Mutating a nanobody against a bacterial iron-sulfur cluster assembly protein

The target is a bacterial iron-sulfur cluster assembly protein, or possibly one domain of it.

Target sequence: MSESISREEVLETLKKVRHPEIARTLVELGMIRDVEVDGGTVTVTMALPFPTVPIQDYLAQIVIDAVSESSDELKVKVEFVEMTPEEKANFFKMAREGWIGPI

Starting nanobody, numbered sequentially along the chain: QVQLVESGGGLVQAGGSLRLSCAASGSSGPISKMGWYRQAPGKERELVAAIYFNYGPIYYADSVKGRFTISRDNAKNTVYLQMNSLKPEDTAVYYCAASLIWTRQTYWGQGTQVTVSS

Predicted structure:
């Protein structure tokens, strides 16, 4: 049996995870909707600005890697939902502010 | 390791339109941003338009707002620049530029000449 991890521990870990393109964390961007912990399974619900995003598998893997760092035996799943219009507006504002370099 | 191929430049009369295309290939990772710079004779290269390739937020230089439109086709790793209401001042070599996620390095195309005659 993998060692149990609390929802609060997962949330603290996710607060440190940076977006690969934007100079902000995933949490700052409003991309972490919810975390559920059920035994050795952690389910992270991510919010995206569109129903699908070309790099969403990359984003999921970043989250899985971060949460799995504490235990090899955790099962980590990522699910996606779409942002509300207000969440999208905030996401786009932060993306413009956190634009890394010129092209 | 990223190769950018521009097309669509040429000679056009003032008030006319051109559409530039830039296709990216050879990338070992996902594209982050793509866009267009231009350089006129005797001037510094300037950023004309750029797009977050994955999300769509867009930048335009003030001098082209309302006349130029950048767009993307993620399936083809391609960005387009629709240039309408062209002016002689738009005459320049237009360079496609791209970056990958995780990197700050800019990759450049060879450039395509746009000439707007009065």
């Amino acid at each position: 049996m993998s060692e149990s991890i609390s929802r609060e521990e997962v949330l603290e870990t996710l607060k440190k995870v940076r977006h690969p393109e934007i100079a902000r964390t995933l949490v700052e961007l409003g991309m972490i909707r919810d975390v559920e912990v059920d035994g050795g399974t952690v389910t992270v619900t991510m919010a995206l600005p569109f129903p699908t995003v070309p790099i969403q598998d990359y984003l999921a893997q970043i989250v899985i890697d971060a949460v799995s760092e504490s235990s090899d035996e955790l099962k980590v799943k990522v699910e996606f939902v779409e942002m509300t219009p207000e969440e999208k507006a905030n996401f786009f504002k932060m993306a413009r502010e956190g634009w890394i370099g010129p092209i | 390791q990223v190769q950018l191929v521009e097309s669509g430049g040429g000679l056009v009369q003032a008030g006319g339109s051109l559409r530039l295309s830039c296709a990216a290939s050879g990338s070992s990772g996902p594209i982050s941003k793509m866009g267009w710079y231009r350089q006129a004779p005797g001037k510094e290269r300037e950023l004309v338009a750029a797009i977050y390739f994955n999300y769509g937020p867009i930048y335009y230089a003030d001098s082209v707002k309302g006349r130029f439109t950048i767009s993307r086709d993620n399936a083809k790793n391609t960005v387009y620049l629709q240039m309408n209401s062209l002016k002689p001042e738009d005459t320049a070599v237009y360079y496609c530029a791209a970056s990958l996620i995780w990197t700050r390095q800019t990759y450049w195309g060879q450039g395509t000449q746009v000439t707007v005659s009065s």

All structures and binding outcomes here are computer predictions, not measurements.

The first variant puts threonine in place of Ile58 in the nanobody's CDR2 loop, and predicted binding is much stronger. The starting design has no reliable placement on the target, whereas this one settles into position. The smaller, more polar threonine only grazes the target's Arg96, so its contacts do not explain so large a gain. This becomes the best design so far.

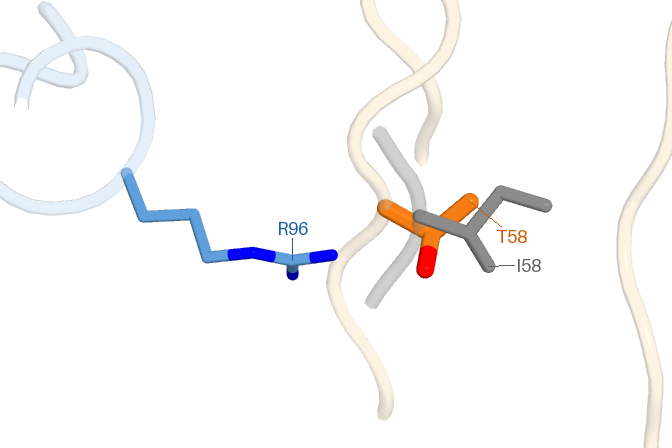
Threonine in place of Ile58 near the target's Arg96, with the old side chain gray, the new one orange and target residues blue. Here and below, any dashes link polar atoms that lie close in one sampled model; the text goes by what most predictions agree on, which may be fewer bonds.

Next, leucine goes in place of both Pro57 in CDR2 and Ile101 in CDR3. The pair is predicted to be helpful and is carried forward. Leu57 keeps proline's contacts with the target's Phe92 and Arg96 and adds Ala95, while Leu101 meets the same target residues as before: Pro20, Glu21, Ile55 and Tyr58. The binder's Tyr52 and Trp102 also gain contacts. Fuller nonpolar coverage may be the reason, though neither mutation is tested alone.

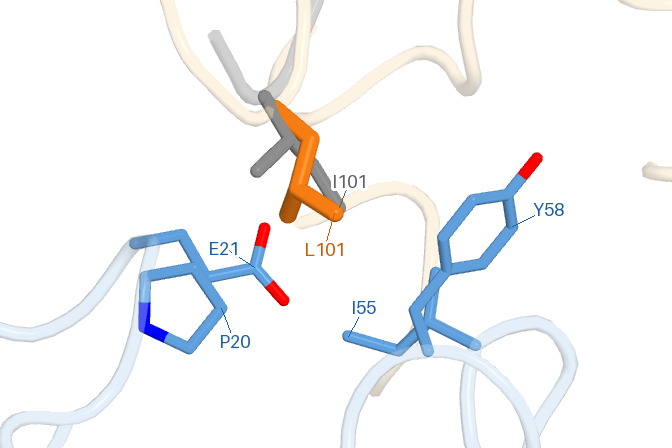
Leucine in place of Ile101, with the target's Pro20, Glu21, Ile55 and Tyr58.

Methionine in place of Tyr55 in CDR2 comes with three CDR3 mutations: asparagine in place of Ser99, threonine in place of Leu101 and serine in place of Thr106. The variant is far inferior by the score and cannot be placed reliably. In the best design so far, Tyr55 hydrogen bonds to the target's His19 and nestles among its Ile22, Pro49, Val53 and Phe91. Methionine has neither ring nor hydroxyl, making it a suspect, although shrinking Leu101 could also matter.

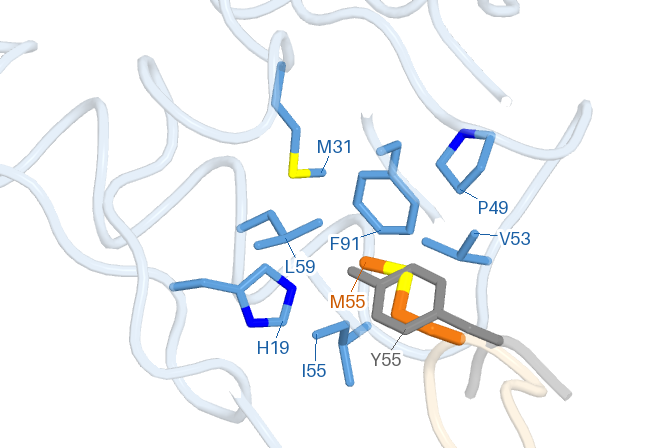
Methionine in place of Tyr55, with target residues including His19, Pro49, Val53 and Phe91.

Another variant has valine in place of Ile51, arginine in place of Thr58, proline in place of Ser99 and serine in place of Arg104. Predicted binding is much weaker, with no dependable pose. Apart from a backbone hydrogen bond from Thr58 to the target's Arg96, the original residues only brush the target, so lost contacts explain little. Proline may distort CDR3, or the new arginine may repel Arg96.

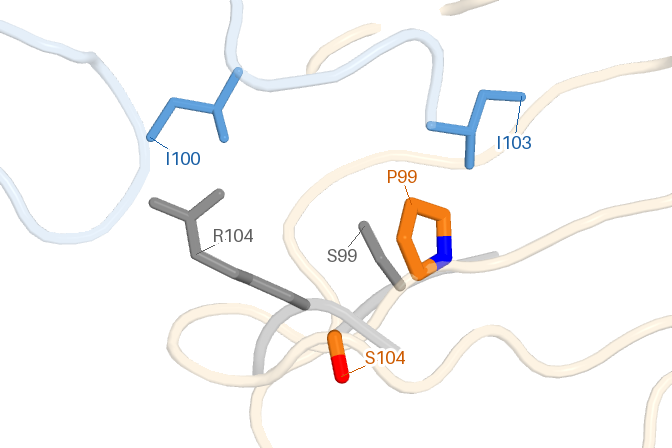
Proline in place of Ser99 and serine in place of Arg104, overlaid on the earlier pose near the target's Ile100 and Ile103.

Glycine in place of Ser32 in CDR1, phenylalanine in place of Tyr52, isoleucine in place of Leu57 and arginine in place of Ser99 are together predicted to be harmful. Removing the hydroxyls at 32 and 52 costs hydrogen bonds to the target's Glu21 and Ala95 backbone, and Ile57 no longer reaches Ala95. Arg99 gains a bond to the backbone of the target's Pro102, apparently too little to compensate.

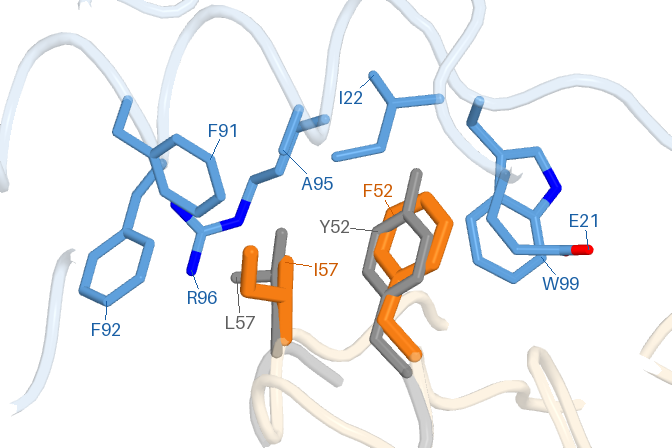
Phenylalanine in place of Tyr52 and isoleucine in place of Leu57, with target residues including Glu21, Phe92, Ala95 and Trp99.

The next variant carries glutamine in place of Lys33 in CDR1, with lysine in place of Ala50, glycine in place of Tyr52 and methionine in place of Leu57 in CDR2. It is superior by the score and becomes the best design so far. Gln33 and Lys50 still lie against the target's Trp99 and Ile103; position 33 loses a hydrogen bond to the target's Ile100 backbone while Lys50 gains one to its Gly101 backbone. Gly52 gives up nearly all of tyrosine's contacts, but Met57 now reaches the target's Ile22 and Trp99. Flexible methionine plausibly fills the vacated space, making Tyr52 dispensable in this combination.

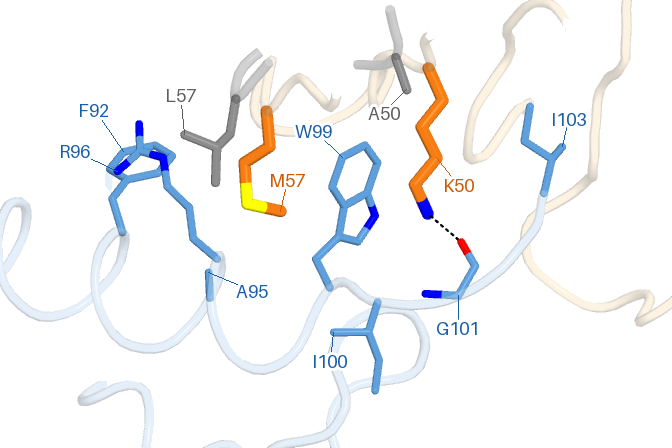
Methionine in place of Leu57 and lysine in place of Ala50, with target residues including Phe92, Trp99, Gly101 and Ile103.

With phenylalanine in place of Ala97, at the base of CDR3, predicted binding is weaker. Alanine touches Ile103, the target's last residue, whereas the ring finds no lasting contact. The binder's Gln33 and Lys50 also lose Ile103, and Lys50 loses its hydrogen bond, though Gln33 gains one. The bulky ring probably crowds out the target's tail.

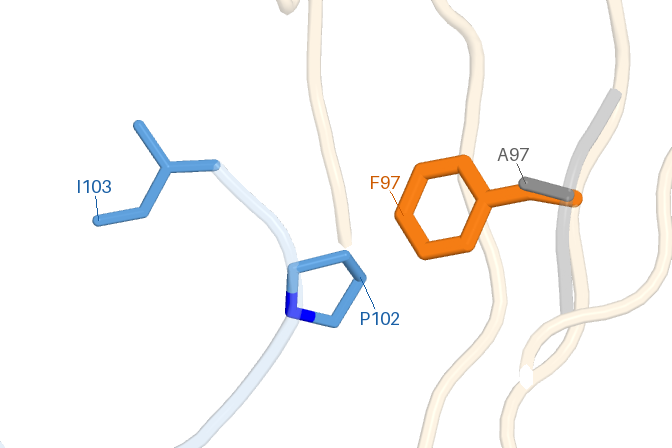
Phenylalanine in place of Ala97, with the target's Pro102 and Ile103.

Serine in place of Asn54 and leucine in place of Tyr55 are predicted to be very harmful, leaving the nanobody's placement uncertain. Asn54 had hydrogen bonded to the target's Glu21 and rested against its Ile55. The shorter serine may not reach as far, and leucine, though suited to a nonpolar pocket, cannot reproduce tyrosine's bond to the target's His19.

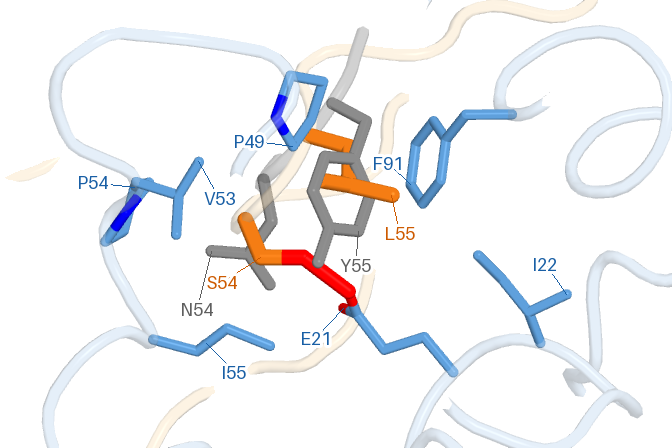
Leucine in place of Tyr55 and serine in place of Asn54, with target residues including Glu21, Ile22, Val53 and Phe91.

A further variant combines arginine in place of Asn54, glutamate in place of Tyr55, lysine in place of Thr58 and valine in place of Ala98. Predicted binding is far weaker, and no convincing pose emerges. Positions 58 and 98 had little target contact, so suspicion falls on the other two. Burying glutamate's charge among the nonpolar residues that surround Tyr55 would be especially costly.

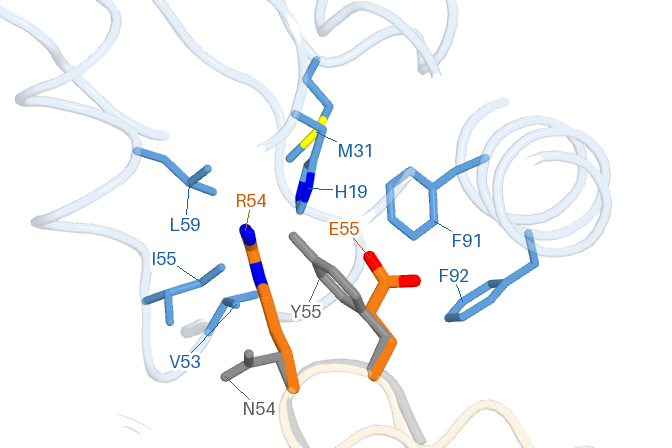
Glutamate in place of Tyr55 and arginine in place of Asn54, overlaid on the earlier pose with target residues including His19, Val53 and Phe91.

Methionine in place of Lys50, tyrosine in place of Asn54, tryptophan in place of Thr58 and isoleucine in place of Ser99 give a variant that is far inferior by the score. Tyr54 touches the target's Pro54 and Ile55 but forfeits the bond to Glu21, and Met50 cannot make lysine's backbone bond. The binder's positions 33, 37, 50 and 99 all lose the target's Ile103. Extra hydrophobic bulk seems a poor trade for these interactions.

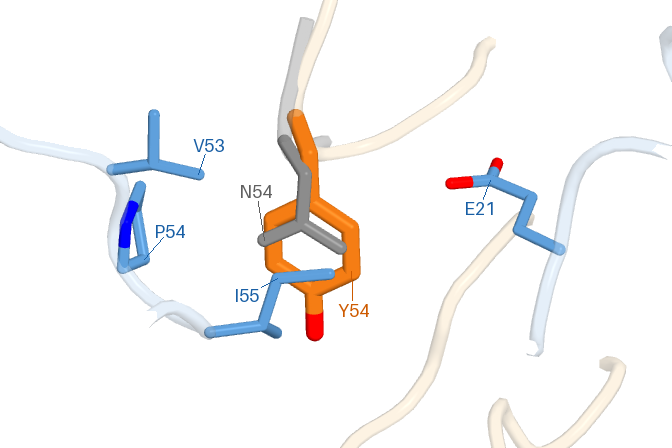
Tyrosine in place of Asn54, with the target's Glu21, Val53, Pro54 and Ile55.

Next come methionine in place of both Gly35 and Tyr55, glycine in place of Lys50 and leucine in place of Ala97. The set is predicted to be very harmful, and the model cannot settle on a pose. Besides removing the tyrosine, it alters three binder residues beside the target's Ile103, enlarging two and stripping away the lysine side chain. Disruption at either site could be responsible.

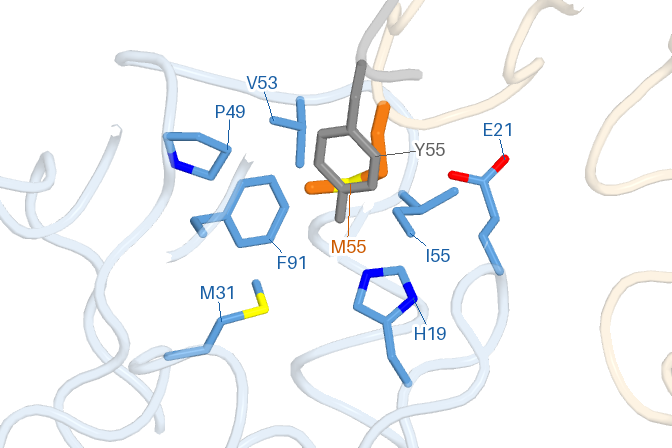
Methionine in place of Tyr55, with target residues including His19, Glu21, Val53 and Phe91.

Within CDR3, the following variant has leucine in place of both Ala98 and Trp102, glutamate in place of Thr103 and valine in place of Thr106. Predicted binding is stronger, and all four are kept. Leu102 stays against the target's Tyr58, exchanging its Ile62 for Pro20. Val106 trades threonine's backbone hydrogen bond for nonpolar contact with the target's Pro102 and Ile103, while Leu98 and Glu103 only skim the target. The binder's Lys50 now bonds to the Ile103 backbone, as its Tyr37 and Leu47 let go of that residue. The target's tail may sit more comfortably this way.

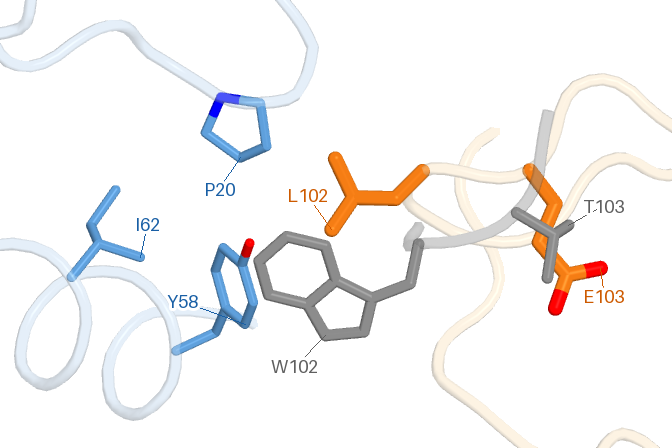
Leucine in place of Trp102 and glutamate in place of Thr103, with the target's Pro20, Tyr58 and Ile62.

Glutamate in place of Gly35, on its own, is predicted to be very harmful. Glycine lies just beside the target's Ile103, while glutamate only grazes its Pro102. The binder's Gln33 and Ala97 lose Ile103, and Lys50 loses its bond there, despite a new bond from Gln33 to the target's Trp99. A charged side chain probably intrudes on space the tail needs.

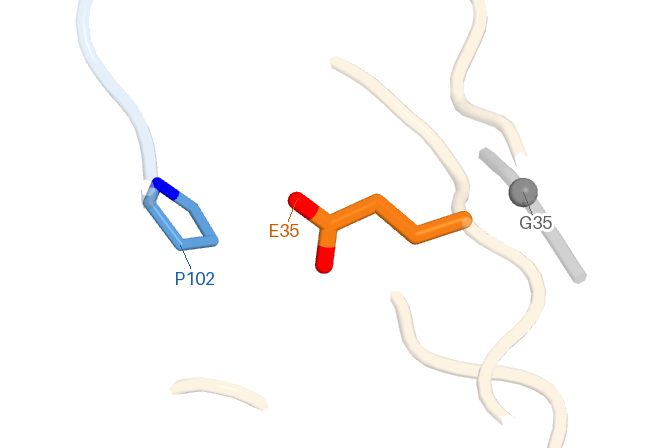
Glutamate in place of Gly35, with the target's Pro102.

Lysine in place of Arg104 in CDR3 is predicted to be harmless, with no clear benefit, and is not kept. Both side chains are long and positive, and both make only glancing contact with the target's Pro102.

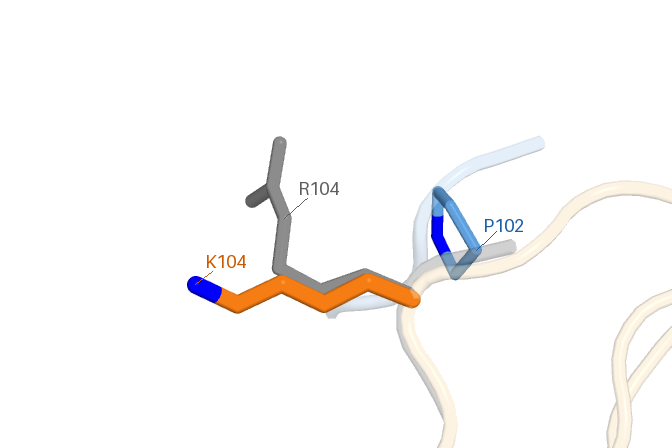
Lysine in place of Arg104, with the target's Pro102.

With histidine in place of Lys50, arginine in place of Tyr55, valine in place of Ser99 and glycine in place of Arg104, predicted binding is much weaker. The nanobody adopts a different pose, with His50 moving from the target's tail to its Tyr58. Arg55 bonds to the backbone of the target's His19 and touches its Ile100, but abandons the nonpolar pocket, which likely suits a charge poorly.

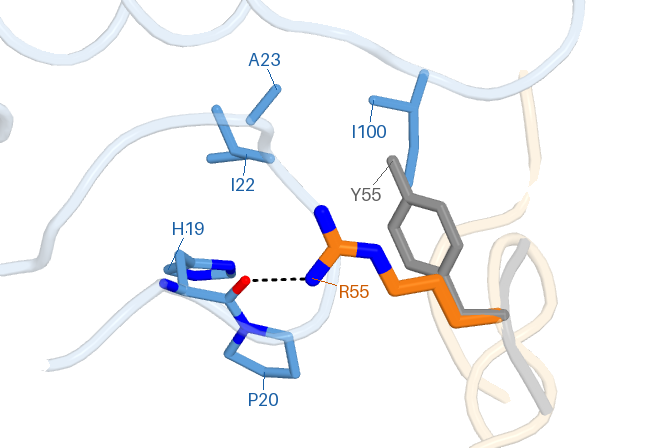
Arginine in place of Tyr55, with the old binder overlaid on the new pose near the target's His19, Pro20, Ile22 and Ile100.

Arginine in place of Gln33 and aspartate in place of Val106 make a variant far inferior by the score. Arg33 still meets the target's Trp99 and Ile103 but lacks the bond Gln33 now makes to its Ile100 backbone. Asp106 loses the target's Pro102, and the binder's Lys50 loses its bond to Ile103. Two new charges appear to unsettle this largely nonpolar tail.

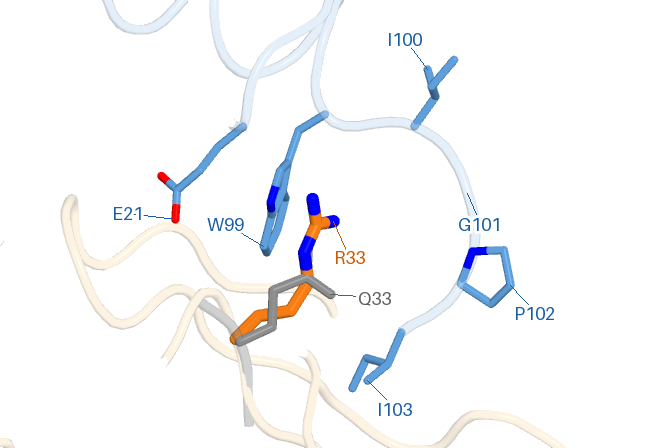
Arginine in place of Gln33, with target residues including Trp99, Ile100, Pro102 and Ile103.

Aspartate in place of Tyr55, paired with phenylalanine in place of Leu98, is predicted to be very harmful and yields no trustworthy pose. Leu98 had little contact with the target, so the likelier cause is a short, charged aspartate in the pocket that tyrosine filled.

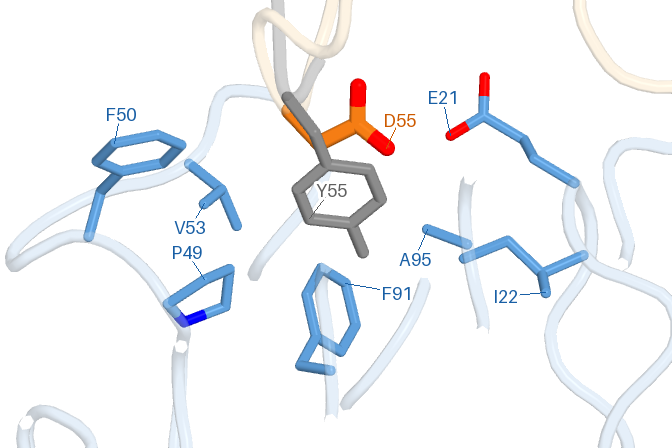
Aspartate in place of Tyr55, with target residues including Ile22, Pro49, Phe50, Val53 and Phe91.

The best design overall is the one that introduced Leu98, Leu102, Glu103 and Val106, on top of Gln33, Lys50, Gly52, Met57, Thr58 and Leu101. Its predicted binding is far stronger than that of the starting nanobody, and its interface is modelled with confidence.

Final sequence: QVQLVESGGGLVQAGGSLRLSCAASGSSGPISQMGWYRQAPGKERELVAKIGFNYGMTYYADSVKGRFTISRDNAKNTVYLQMNSLKPEDTAVYYCALSLLLERQVYWGQGTQVTVSS

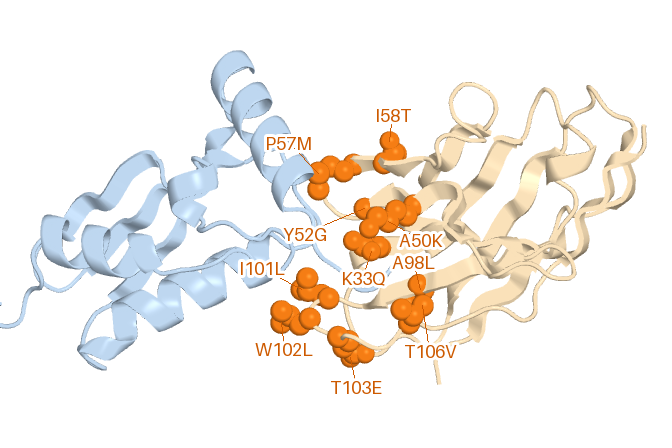
The final complex, with the target pale blue, the binder pale orange and side chains that differ from the start as orange spheres.

The predictions favor tyrosine at binder position 55, filling the target's pocket of Ile22, Pro49, Phe50, Val53, Phe91 and Phe92 while hydrogen bonding to His19. Every variant lacking it fares far worse, although each carries other mutations too. Nearby, they favor the small polar Ser32 and Asn54 as partners for the target's Glu21, and threonine over isoleucine at binder position 58. Flexible Met57, paired with Gly52, covers the target's helix around Phe92 and Ala95, while leucines at binder positions 101 and 102 cover its Pro20 and Tyr58.

The target's tail, from Trp99 to Ile103, appears to need backbone hydrogen bonds from the binder's Gln33 and Lys50, contact from Ser99 and nonpolar Val106, and room left by Gly35 and Ala97. The predictions argue against bulk at binder positions 35 and 97 and, less directly, against charge at 55 or 106 and trading the hydrogen-bonding residues at 50 and 54 for more hydrophobic ones.